# Shaping a minibinder for RuvC, side chain by side chain

A bulky tryptophan marks one helix of our site on RuvC, the Holliday junction nuclease of Agathobacter rectalis. The neighboring helix carries two glycines among hydrophobic and charged residues. A 65-residue minibinder meets this surface with its first and third helices.

Target sequence: MAKEIIIAIDPSSTSLGYAIFIDGILNLEDGYGCIKQKQKVLVEQRVLNITSEIWSILKKLKNKRCKKTIVCEDAYVGQSINGSKPNYRIQGILIGLSEVIGADIHFVYPSHWRKVLNMQQKGLKRNDYKPISVAYVKNKYGIDVGDDTSDAICIGDAYLLEKKG

Starting binder: MKLTREENLKIAAFEQFIKVFNELAKKVKPSKKKELEELKKEFEKAKNFKEMMDAIEKVEKLVAS

All structures and outcomes here come from a structural model, so they are likely but unverified predictions. Each round changes the best binder so far, called the parent, and is judged against it.

## Round 1: K50Y

K50, on the binder's third helix, rests against target V100. Should K50Y be made, predicted recognition of the target stays about the same, so the parent is kept. The tyrosine leans on target K62 instead, apparently trading one modest contact for another.

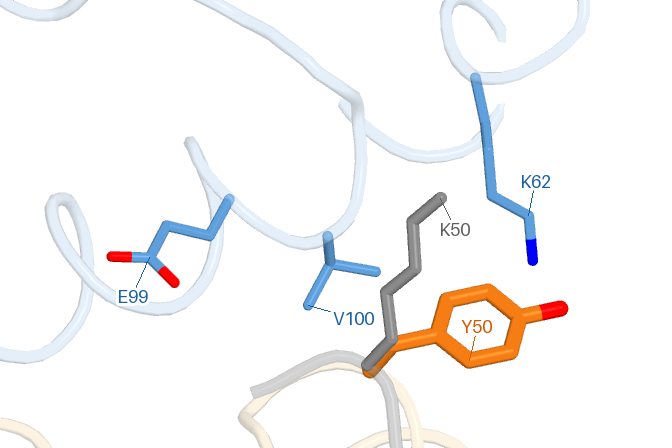
K50Y near target K62, E99 and V100, with the old side chain gray, the new one orange and target residues blue. Here and below, any dashes link polar atoms that lie close in one sampled model; only those that persist from model to model count as bonds in the text.

## Round 2: A13E

A13, on the first helix, nestles against target G92 and I95. Bottom line on A13E: far poorer predicted binding, and the parent stands. The model cannot place this variant reliably. Glycine has no side chain and lets a helix approach closely, which probably leaves no room for a charged glutamate.

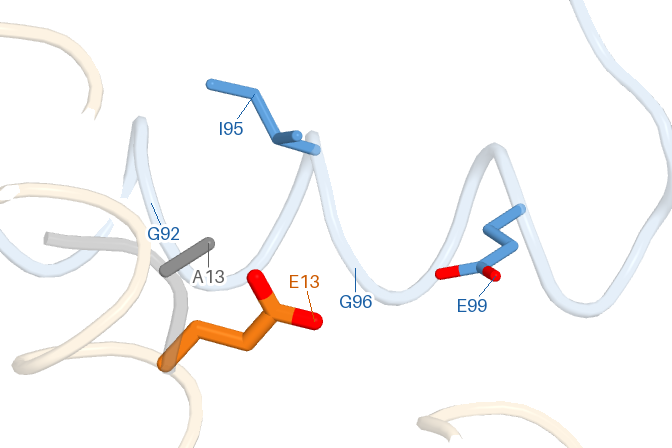
A13E with target G92, I95, G96 and E99.

## Round 3: R5M/Q16R/K19I

R5 forms a salt bridge with target D74, Q16 lies against target R89 and I93, and K19 sits near the like charge of R89. Benchmarked against the parent, R5M/Q16R/K19I ranks far lower for predicted binding and is dropped. No dependable pose emerges. Losing the salt bridge or putting arginine beside R89 could hurt, but the three effects cannot be separated.

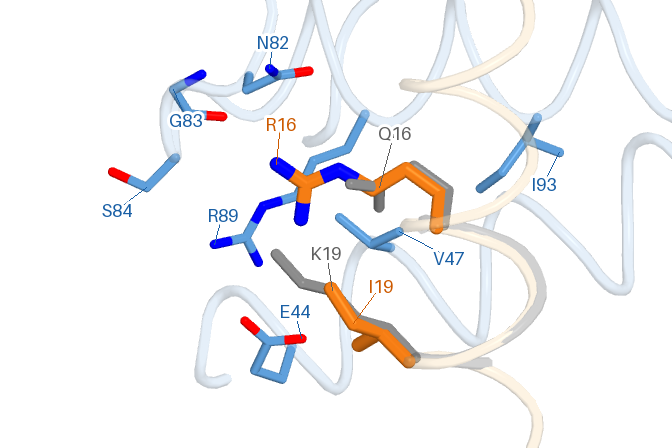
Q16R and K19I laid onto the parent's pose, with target residues including E44, R89 and I93.

## Round 4: F17L

F17 covers target I93, G96 and L97. When introduced into this binder, F17L is expected to impair binding severely, so phenylalanine stays. The variant's placement is again uncertain. Leucine is hydrophobic too, but may lack the reach and flat face to cover this patch.

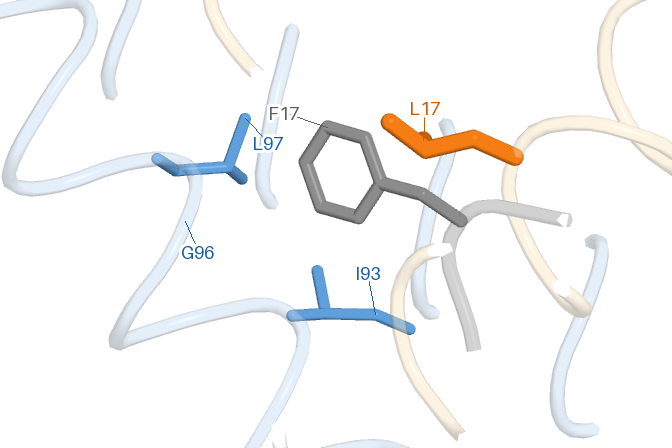
F17L with target I93, G96 and L97.

## Round 5: V20F

V20 touches target L48 and T51. Should V20F be made, recognition is predicted to improve, and this variant becomes the parent.

The ring lies across target T51 and S52, plausibly filling space that valine leaves open. Elsewhere, binder R5 gains a hydrogen bond to target Q91 and L9 adds contacts with target Q91 and G92, while A13 and L24 lose some packing. Binder E23 also escapes the like charge of target E44, so the benefit may extend beyond the ring.

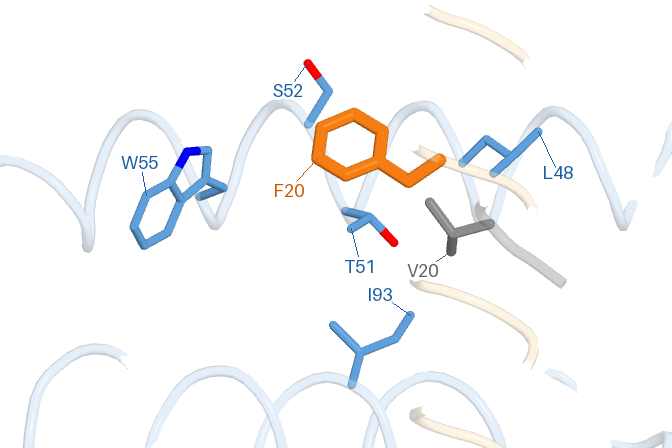
V20F with target L48, T51, S52, W55 and I93.

## Round 6: L9T/F20Y/E60I

L9 sits among target Y88, Q91, G92 and I95, F20 covers target T51 and S52, and E60 grazes target W55 and K59. Bottom line on L9T/F20Y/E60I: poorer predicted binding, so the set is not kept.

T9 retains only Y88, Y20 adds target L48, and I60 finds no lasting partner. Binder E57 also loses its salt bridge to target K62. The shrunken contact at position 9 is a reasonable suspect, though it is not tested alone.

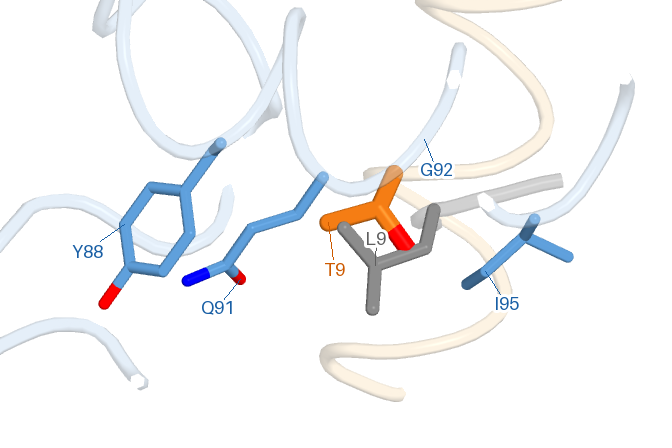
L9T with target Y88, Q91, G92 and I95.

## Round 7: N8M/Q16R/F49I

N8 brushes target I81 and Y88, Q16 meets target R89 and I93, and F49 lies over target G96 and E99. Benchmarked against the parent, this variant ranks far lower for predicted binding and is discarded.

M8 only skims I81, and I49 keeps G96 but loses E99. R16 gains a salt bridge to target E44, yet brings positive charge close to R89. Repulsion and reduced packing may both contribute.

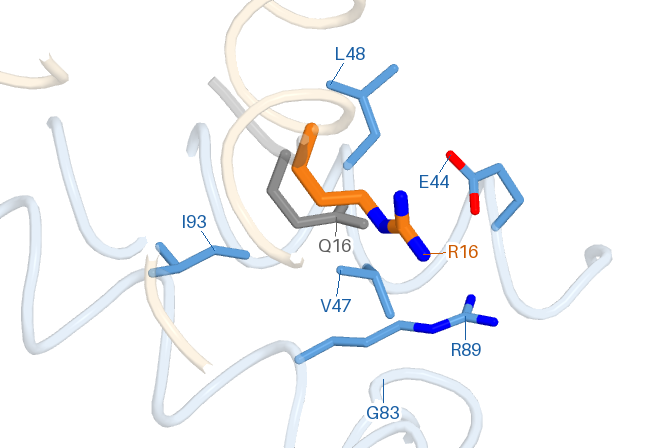
Q16R with target residues including E44, V47, R89 and I93.

## Round 8: K19L

In this parent, K19 pairs with target E44 while sitting near target R89. When introduced, K19L has little effect on modelled binding, and lysine stays. Leucine makes only a glancing contact with target L48. Removing an attraction and a repulsion together may roughly cancel out.

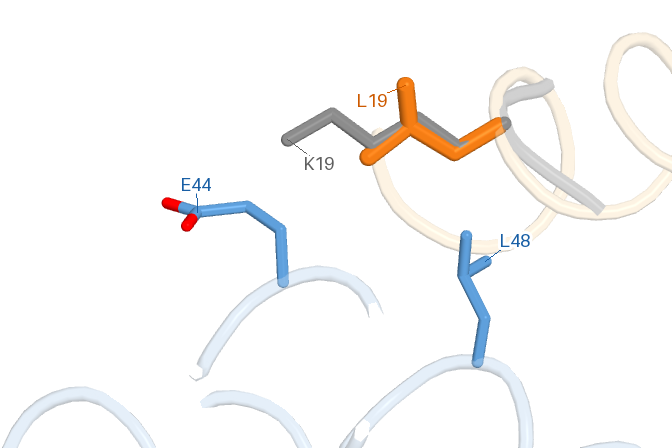
K19L with target E44 and L48.

## Round 9: F17S

F17 now rests on target G96 and L97. Should F17S be made, predicted recognition deteriorates sharply, so the parent remains. Serine hardly reaches target I93, and binder K10 loses its salt bridge to target E99 as other contacts shift. Together with the leucine result, this suggests the patch needs a large, flat side chain.

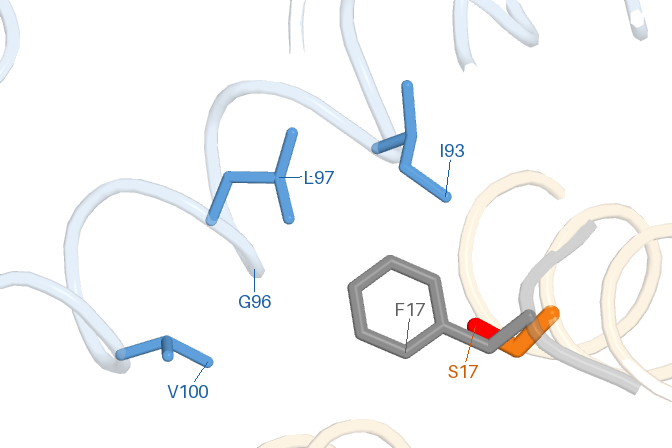
F17S with target I93, G96, L97 and V100.

## Round 10: Q16M

Q16 lies against target R89 and I93. Bottom line on Q16M: predicted binding is essentially unaffected, and glutamine is retained. Methionine keeps both partners and adds target V47 and L48. The contacts do not explain why this extra packing brings no gain.

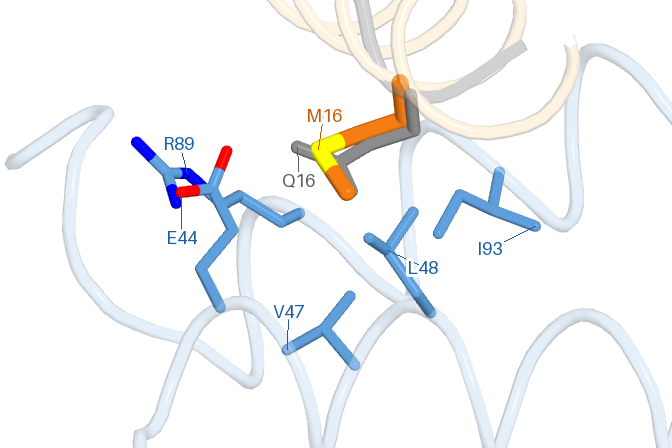
Q16M with target E44, V47, L48, R89 and I93.

## Round 11: K10R/F20Y/E23Q

K10 touches target I95 and pairs with target E99, F20 covers target T51 and S52, and E23 rests on target L48. Benchmarked against the parent, K10R/F20Y/E23Q ranks higher for predicted binding, and all three substitutions carry forward.

R10 keeps the salt bridge. Y20 adds L48 and a hydrogen bond to S52, while Q23 keeps L48 and hydrogen bonds to target Q45. Binder L9 also reaches target F107. The new polar pairings plausibly help, but no single substitution can take the credit, and F20Y was also part of the weaker round 6 variant.

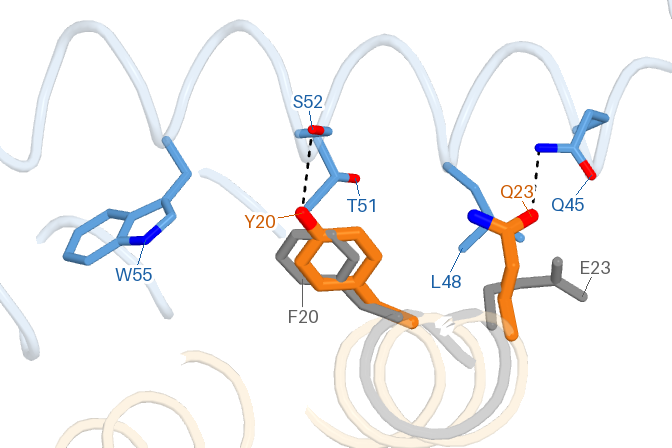
F20Y and E23Q with target Q45, L48, T51, S52 and W55.

## Round 12: A13P

A13 sits against target G92. When introduced into this binder, A13P is predicted to impair binding heavily, and it is set aside. Proline touches both G92 and target G96, while binder L9, A12 and K19 each lose a contact. Its ring may crowd the glycines, and its missing backbone NH may distort the helix.

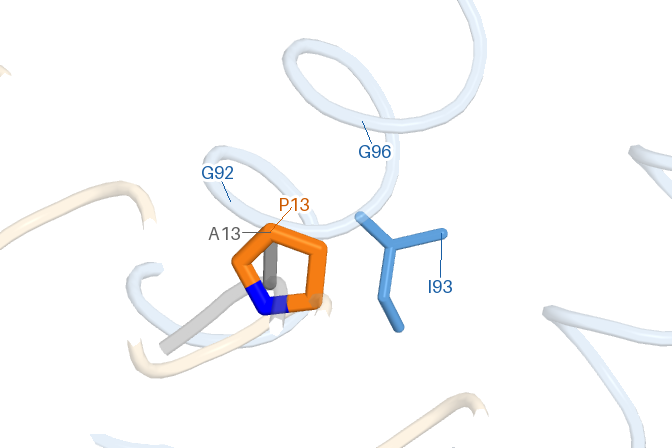
A13P with target G92, I93 and G96.

## Round 13: F49R

F49 spans target G96 and E99. Should F49R be made, recognition is expected to deteriorate greatly, so the parent holds. Arginine touches the same residues but forms no salt bridge with E99. A flexible, charged side chain probably covers the glycine surface less well than an aromatic ring.

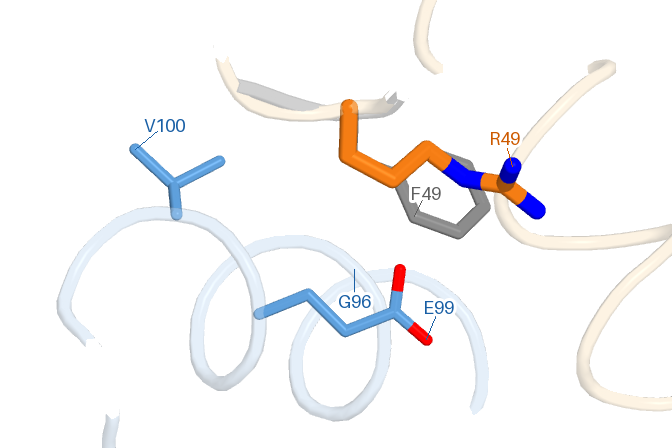
F49R with target G96, E99 and V100.

## Round 14: R5M/L9M/E57R

R5 bonds with target D74 and Q91, and L9 contacts target Y88, Q91, G92, I95 and F107. E57 lies on target W55 and pairs with target K62. Bottom line on R5M/L9M/E57R: much poorer predicted binding, and none is adopted.

M5 loses both polar links, M9 trades G92 and F107 for target Y76, and R57 faces K62 with a like charge. Binder E60 gains bonds to W55 and target K59, but these apparently cannot offset the combined changes.

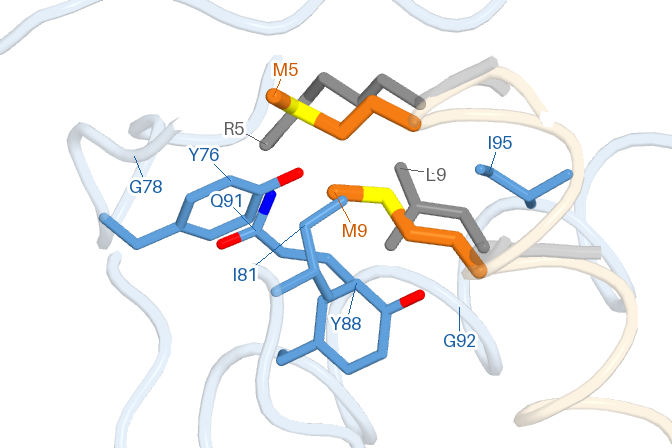
L9M and R5M with target residues including Y76, Y88, Q91, G92 and I95.

## Round 15: A13T

A13 still faces target G92. Benchmarked against the parent, A13T ranks far lower for predicted binding, so alanine stays. Threonine hydrogen bonds to the G92 backbone and touches target G96, while binder L9 loses target F107. Glutamate, proline and threonine are all larger than alanine, making limited space the simplest shared explanation.

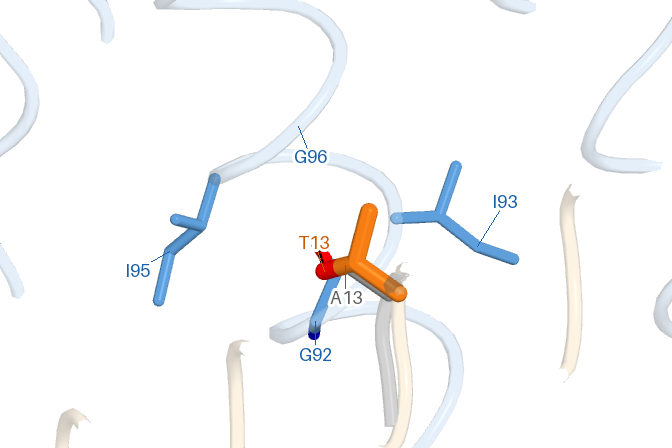
A13T with target G92, I93, I95 and G96.

## Round 16: M53F

M53 lies against target W55 and V100. When introduced into this binder, M53F improves predicted binding and is carried forward.

The ring keeps both partners and adds target L97, likely filling this hydrophobic patch more fully. Binder F17 gains target T51 and I93, and E60 hydrogen bonds to W55, though L9, A12 and K19 each give up a contact.

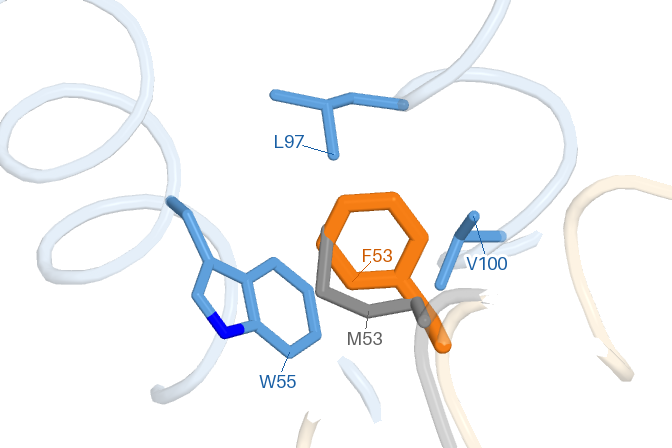
M53F with target W55, L97 and V100.

## The resulting design

The round 16 variant is the best overall, differing from the start by K10R/V20Y/E23Q/M53F. Its predicted binding is far better than the starting binder's, and its interface is modelled with confidence.

Final binder: MKLTREENLRIAAFEQFIKYFNQLAKKVKPSKKKELEELKKEFEKAKNFKEMFDAIEKVEKLVAS

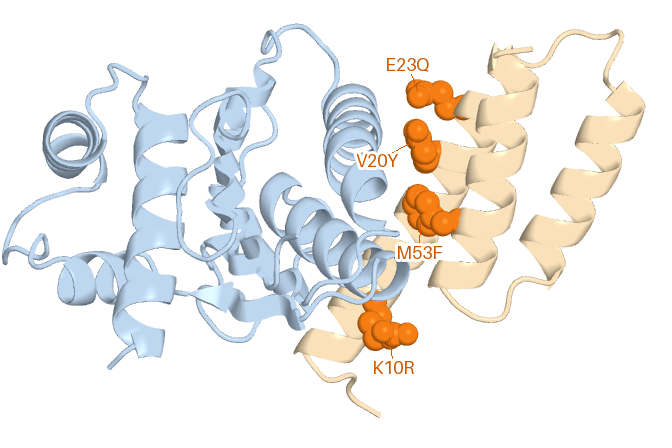
The final complex, with the target pale blue, the binder pale orange and side chains that differ from the start as orange spheres.

## What this target wants

The predictions favor a tiny side chain surrounded by aromatic ones. Alanine at binder position 13 fits against target G92, and phenylalanines at 17 and 49 cover the surface around target G96. Another phenylalanine at 53 spans target W55, L97 and V100, while an aromatic ring at 20 lies over target T51 and S52.

Around that core, the favored design keeps L9 against target Y88 and I95, and Q23 bonded to target Q45. It pairs binder R5, R10 and E57 with target D74, E99 and K62 respectively. Evidence for these positions comes from grouped substitutions and is less certain. Positions 16, 19 and 50 each tolerate one tested replacement without a predicted gain.

The predictions argue against enlarging position 13, shrinking 17 or putting arginine at 49. More tentatively, they discourage removing R5 or placing arginine at 16 or 57, where the target already presents a positive charge.